The binder covers a target surface made of a helix, the loop that follows it and several neighbouring strands. The target is a macro domain-containing protein from Caudoviricetes, and the binder is a nanobody, numbered sequentially along its chain.

Target: MIKSYVKGNLVRMMLTAVEHDNDPDVESGKVFFTHGCNCHAAMGSGIAPQIASKFPQVEEQDRLFYNLMHRQNKSMFMLGESRPVSLSRNVTIFNSYTQYYPGKDFRLAALYKAFVNINTMIKGHTLIIPRIGAGVAGGDWEEISKAIDMAAPDVNIIVVDWDGTEL

Starting nanobody: DVQLQESGGGLVQAGGSLRLSCAASGSTLLILEMGWWRQAPGKEREFVARINNDGDTKLADSVKGRFTISIDSAENTLALQMNRLKPEDTAVYYCFAYAFGNYWGQGTQVTVSS

This is the structural model for those sequences.
């Protein structure tokens, strides 16, 4: 369930979390992120290019899943999946498949299914998200936030609104 | 931002006990780890104990079996129970939090007399 809205830079928070987790003198608890993906392995808009630039493994896993599903003519079944990508021992981001096409193609049912899956995988943990689906994807955040609260009541969700800083 | 305020320091005789508290405020939902560090006069700040947001704890070898760390997540309050105190435990004790950045309290003095 959404607990708070904060100003920040999501990718900077991911970088900071990984740097902390890689410190041999520290062991932070688990922290999770997610972002919205299309079903065509296109990470060219919104926050996705920055994620791909700083964490190439995120783009690589998206491409691998697309290749697997596309070769079987099953790309549509990517919708509603949330696929974990390890950034470090205690830091994970989900590739959440909330639209089929790149661009303005947000799918509320896919978002709901993705967050049901996240709720099952990370019950009781912290999930840090952008306003997933509301930007370039064209979704309505009021509707999206209600669906998130219904789908993931057992997860402590923090929404990060971009503070205008660059990496 | 996270703000931290320690309390519970003071003077105690060797073999005695103290309970330190640290109240967290601000963006407390972003806290992934809290802990205690200490600094004796003329020494570098050293690790004492930590607890992460999963409830995993670690204590320094010098305090194992004597100190217990806990957190009340509903009140965002960290505690350090210090038993069987020794003169070498004399230091300023700092509350620490990690929340996508490092945050420190102002410290509380613990003095253990012979």

All structures and binding effects here are predicted from modelled interfaces, not measured. Each mutant is compared with the template, the best design so far. Swaps are always in the nanobody, and the residues they touch are the target's.

Leu32 in CDR1 rests on target Val31, while Tyr98 in CDR3 lies against Thr16 and His20 and hydrogen-bonds to the Thr16 backbone. Leu32 to Tyr with Tyr98 to Asn: keep, cut or indifferent? Cut; predicted binding is far worse. No reliable pose emerges, perhaps because one site is crowded and the other loses its ring.

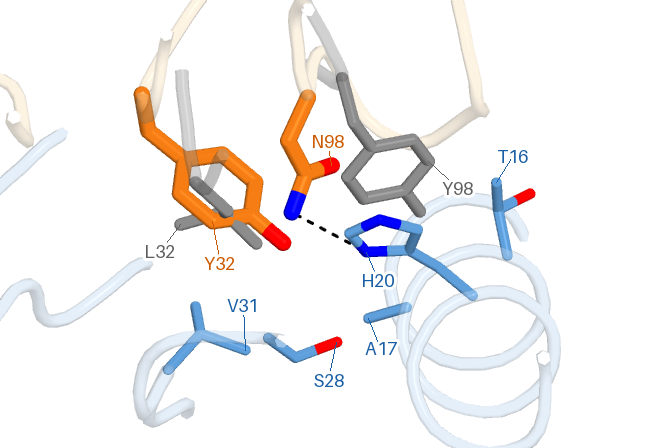
Leu32 to Tyr and Tyr98 to Asn near Thr16, His20 and Val31, with old side chains gray, new ones orange and target residues blue. The close-ups each come from a single predicted structure, whose polar contacts are dashed; the text goes by what most predictions agree on, which may be fewer bonds.

In CDR1, Leu29 touches target Lys3 and Ile158, and Glu33 hydrogen-bonds to His20. Do Leu29 to Met and Glu33 to Asp send predicted binding up, down or neither? It stays about flat. Met29 trades Ile158 for Asn156 and Asp33 keeps the bond, so similar chemistry seems to suffice, although binder Asn53 loses its loop contacts.

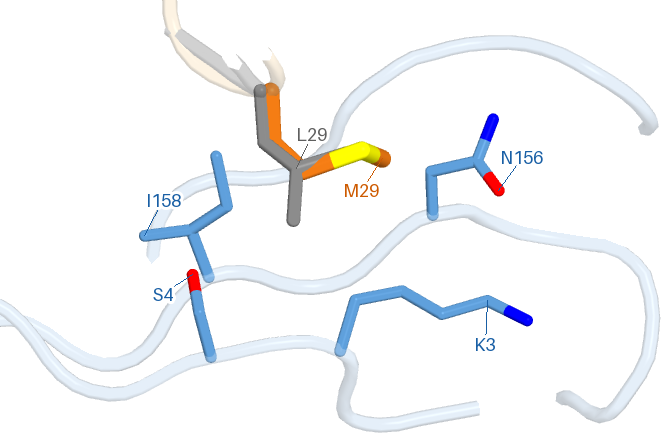
Leu29 to Met near Lys3, Asn156 and Ile158.

Would Leu29 to Ile, beside Lys3 and Ile158, with Tyr98 to Arg, against the helix, be preferred to the template? No, the mutant is predicted to bind far worse. It has no dependable pose, and a flexible cation may be a poor substitute for the ring.

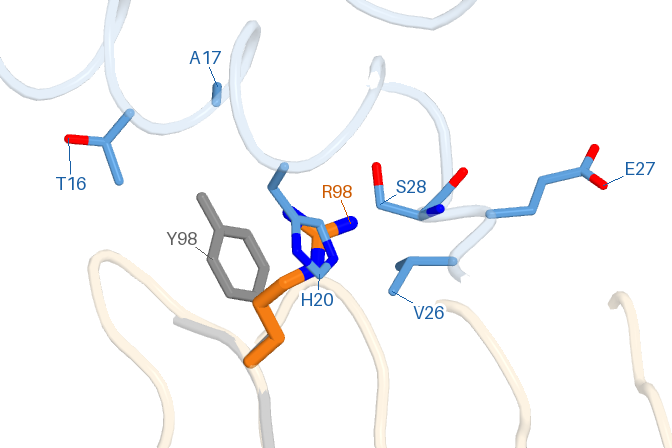
Tyr98 to Arg, overlaid on the earlier pose, near Thr16 and His20.

What is your call on Leu32 to Met, at Val31, with Glu33 to Pro, at His20? Cut; modelled binding falls steeply. The complex is uncertain, but proline cannot supply the acid's hydrogen bond and may distort the backbone.

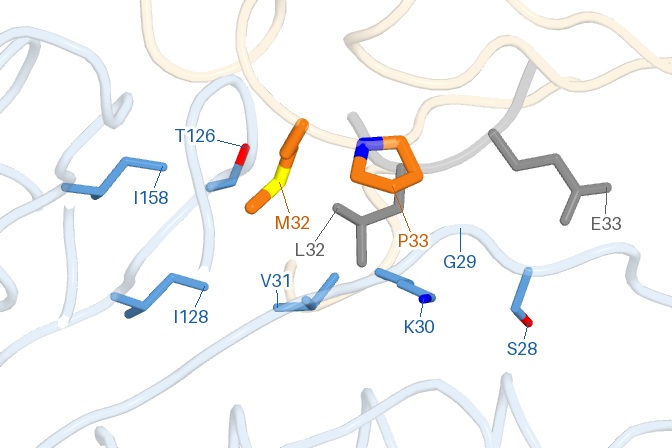
Leu32 to Met and Glu33 to Pro near Gly29, Lys30 and Val31.

Asp54 in CDR2 touches target Gly29 and bonds to the Lys30 backbone. Which way does binding move with Asp54 to Asn plus Glu33 to Arg, at His20? Far down, by prediction. No convincing pose is found; removing both acids may suit the target's histidines and lysine poorly.

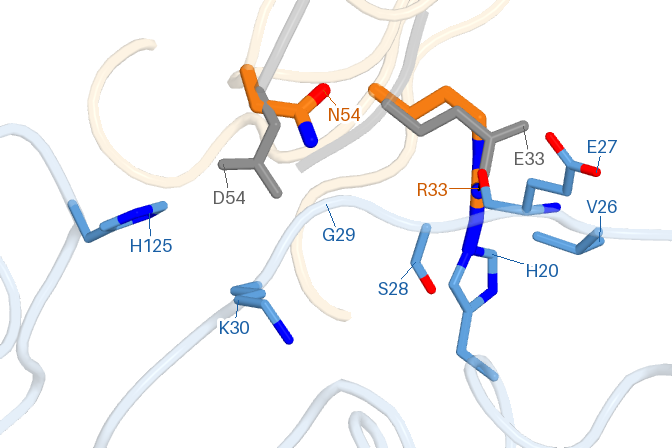
Glu33 to Arg and Asp54 to Asn near His20, Gly29 and Lys30.

Ser27 in CDR1 has no steady partner. Would Ser27 to Asn with Asp54 to Glu, at Gly29 and Lys30, beat the template? Yes, it is predicted to bind better, and becomes the template. Asn27 grazes Val6, while Glu54 lies along Lys30 and bonds to His125. Longer reach may help, as may new packing by binder Leu29 and Leu30.

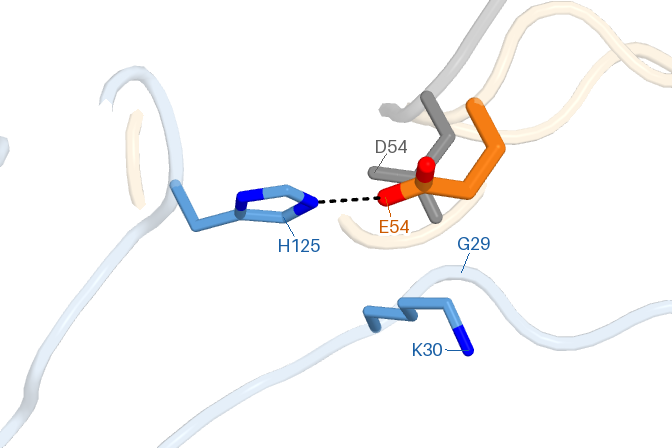
Asp54 to Glu near Gly29, Lys30 and His125.

Would you keep Asn27 to Ser, at the fringe by Val6, with Tyr98 to Gln, at Thr16 and His20? Cut it; predicted binding is much weaker. Gln98 still touches His20 but lacks the Thr16 bond, and binder Leu29 loses its strand packing, suggesting a shifted fit.

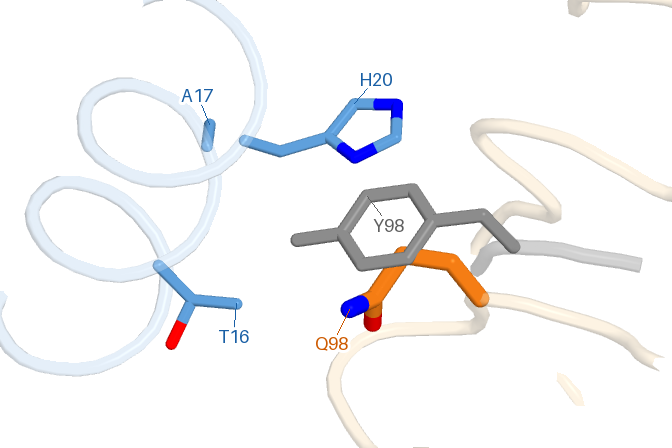
Tyr98 to Gln near Thr16, Ala17 and His20.

Leu29 now packs against Lys3, Asn156 and Ile158, with a backbone bond to Thr126. Up, down or flat for Leu29 to Ile with Tyr98 to Leu, on the helix? Sharply down in the model. No pose is trustworthy; greasy bulk alone may not replace tyrosine, though isoleucine could share the blame.

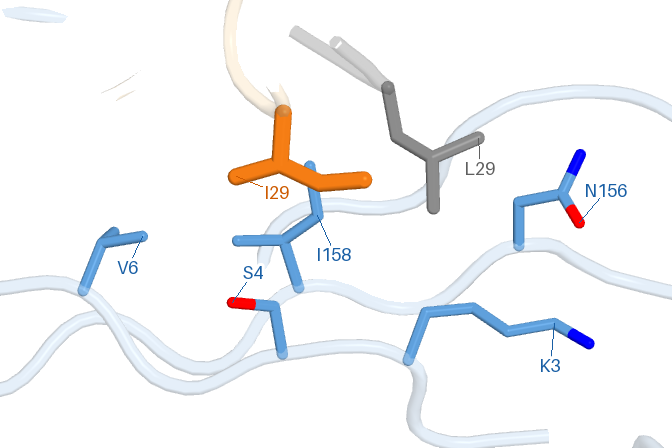
Leu29 to Ile near Lys3, Asn156 and Ile158.

Would Leu29 to Asp, on those same strands, with Glu33 to Asp, at His20, be preferred? No, the template is predicted to bind better. Asp29 bonds to Ser4 and touches Ile158 but loses Lys3, Asn156 and Thr126. Asp33 keeps its bond and appeared in a neutral mutant earlier, so the charge at 29 is the likelier problem.

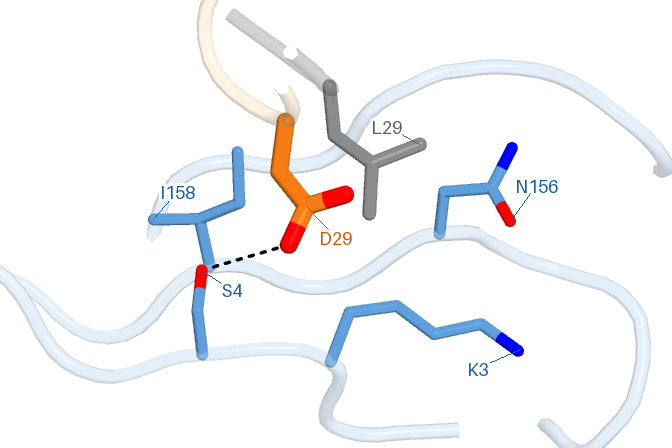
Leu29 to Asp near Lys3, Ser4 and Ile158.

Leu32 rests on Val31 and shares a backbone bond with target Gly29. Keep or cut Leu32 to Asn with Tyr98 to Lys, at Thr16 and His20? Cut; computed binding drops heavily. The pose is unresolved, and both swaps plausibly sacrifice useful packing.

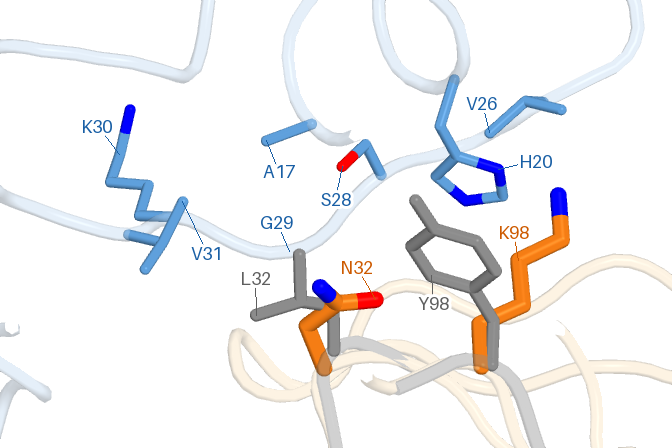
Leu32 to Asn and Tyr98 to Lys, overlaid on the earlier pose, near His20 and Val31.

Leu30 in CDR1 sits against Ile128 and Ile158, and Glu54 meets Lys30 and His125. Where do Leu30 to Ile and Glu54 to Asp take binding? Far down, the model predicts. Ile30 exchanges Ile128 for Val6, and binder Leu29 loses its packing. Asp54 still bonds to His125, so disturbed CDR1 packing seems the better explanation.

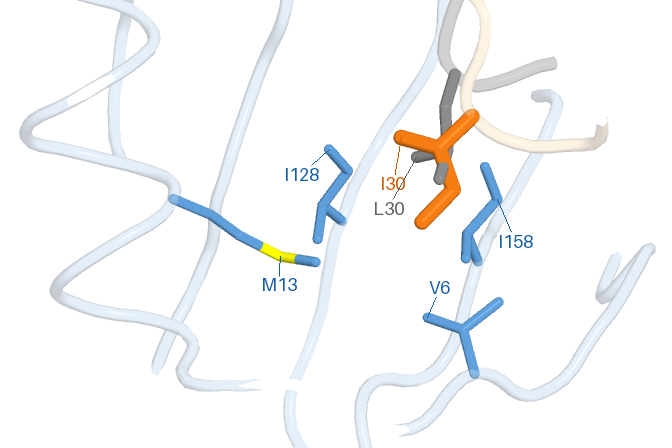
Leu30 to Ile near Val6, Ile128 and Ile158.

Asp56 in CDR2 lies near target Glu27, another acid. Would Asp56 to Lys with Leu29 to Phe, against Lys3, Asn156 and Ile158, outdo the template? Yes, predicted binding improves, and both swaps carry forward. Phe29 keeps leucine's contacts, and Lys56 forms a salt bridge with Glu27. Turning repulsion into attraction probably helps, though neither swap is tested alone.

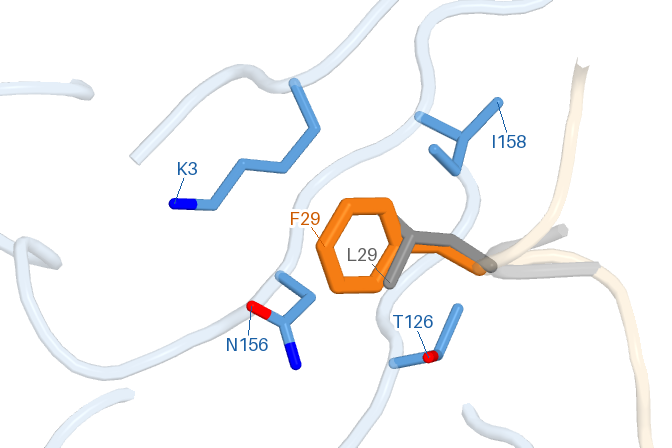
Leu29 to Phe near Lys3, Thr126, Asn156 and Ile158.

Arg50 in CDR2 touches Val26 and bonds to the Asp25 backbone, while Tyr98 now contacts only His20. Your call on Arg50 to Pro with Tyr98 to Asn? Cut; binding is expected to be far worse. No firm pose appears, possibly because proline cannot donate that bond and asparagine covers little of His20.

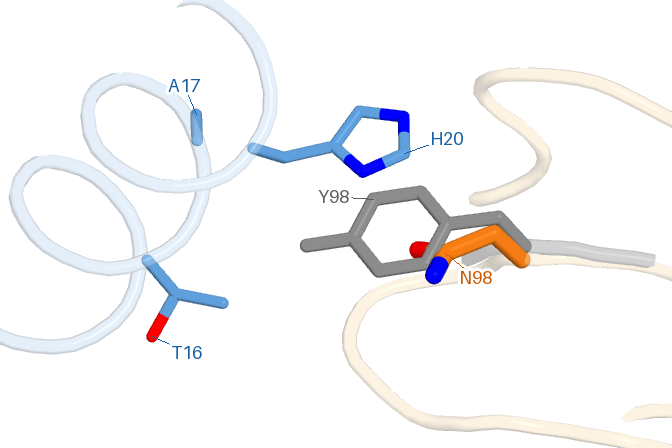
Tyr98 to Asn, overlaid on the earlier pose, near Thr16 and His20.

Phe100 in CDR3 nestles among Met13, Thr16, Ala17, Phe33 and Ile128. Up, down or flat for Phe100 to His with Tyr98 to Leu, at His20? Steeply down, as modelled. The binder's placement is uncertain, but polar histidine probably suits this oily pocket poorly, and the tyrosine is gone too.

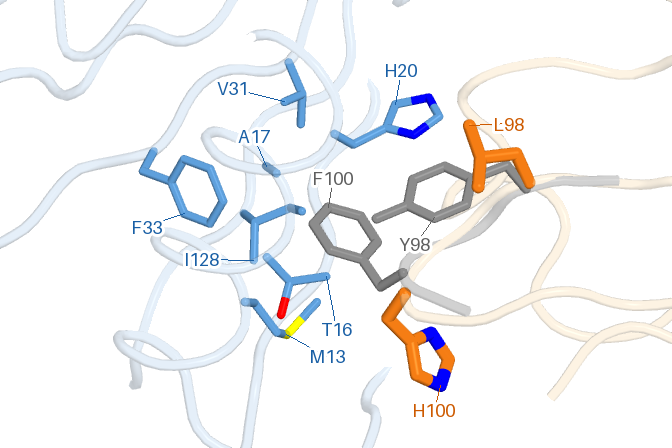
Tyr98 to Leu and Phe100 to His, overlaid on the earlier pose, near Met13, His20, Phe33 and Ile128.

Neither Thr28 in CDR1 nor Gly101 in CDR3 steadily touches the target. Would Thr28 to Val with Gly101 to Arg be preferred? Yes, it is predicted to bind better and becomes the template. Neither new residue finds a steady partner and some packing elsewhere is lost, so the contacts do not explain the gain.

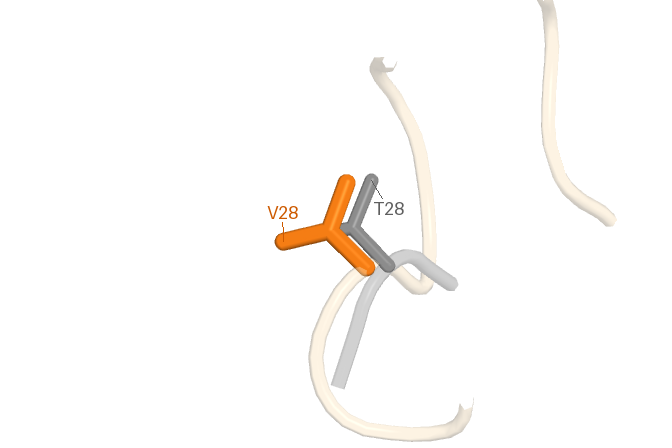
Thr28 to Val, with no target residue close enough to draw.

Asn53 in CDR2 touches target Gly29 and bonds to the Lys30 backbone. Keep or cut Asn53 to Leu with Glu33 to Leu, at His20? Cut; predicted binding is far worse. Leu33 rests on Ser28 instead, and Leu53 only brushes Ser28 and Thr126. Losing both hydrogen bonds is the likely cause.

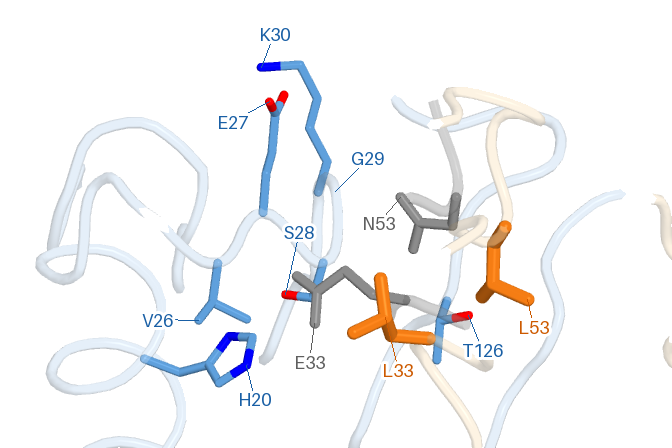
Glu33 to Leu and Asn53 to Leu near His20, Ser28, Lys30 and Thr126.

The best design carries Ser27 to Asn, Thr28 to Val, Leu29 to Phe, Asp54 to Glu, Asp56 to Lys and Gly101 to Arg. It has a confidently modelled interface and is predicted to bind far better than the start.

Final nanobody: DVQLQESGGGLVQAGGSLRLSCAASGNVFLILEMGWWRQAPGKEREFVARINNEGKTKLADSVKGRFTISIDSAENTLALQMNRLKPEDTAVYYCFAYAFRNYWGQGTQVTVSS

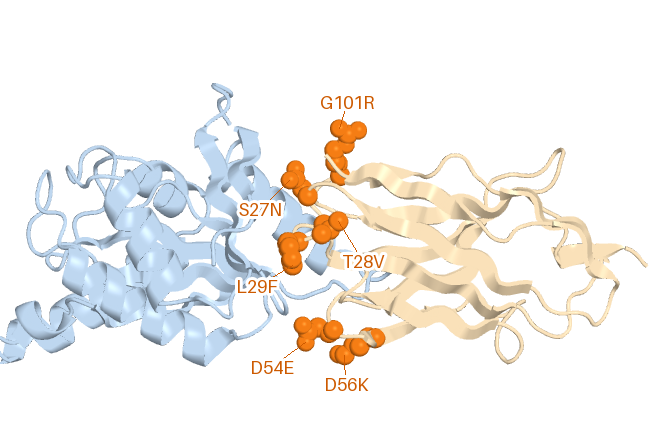
The final complex, target pale blue and binder pale orange, with side chains that differ from the start as orange spheres.

Because swaps come in pairs, preferences at single positions are inferences. The predictions favor hydrophobic side chains against the target's strands, with Phe or Leu at binder position 29 and Leu at 30 and 32. Along the helix they favor Phe100 in its pocket, and Tyr98 and an acid at 33 beside His20. The target's loop suits polar partners: Arg50, Asn52 and Asn53 for its backbone, Glu54 by Lys30 and His125, and Lys56 opposite Glu27. They argue against an acid at 29, against stripping the hydrogen-bonding groups from 33 and 53, and above all against replacing Tyr98, since every mutant lacking it is predicted to bind far worse.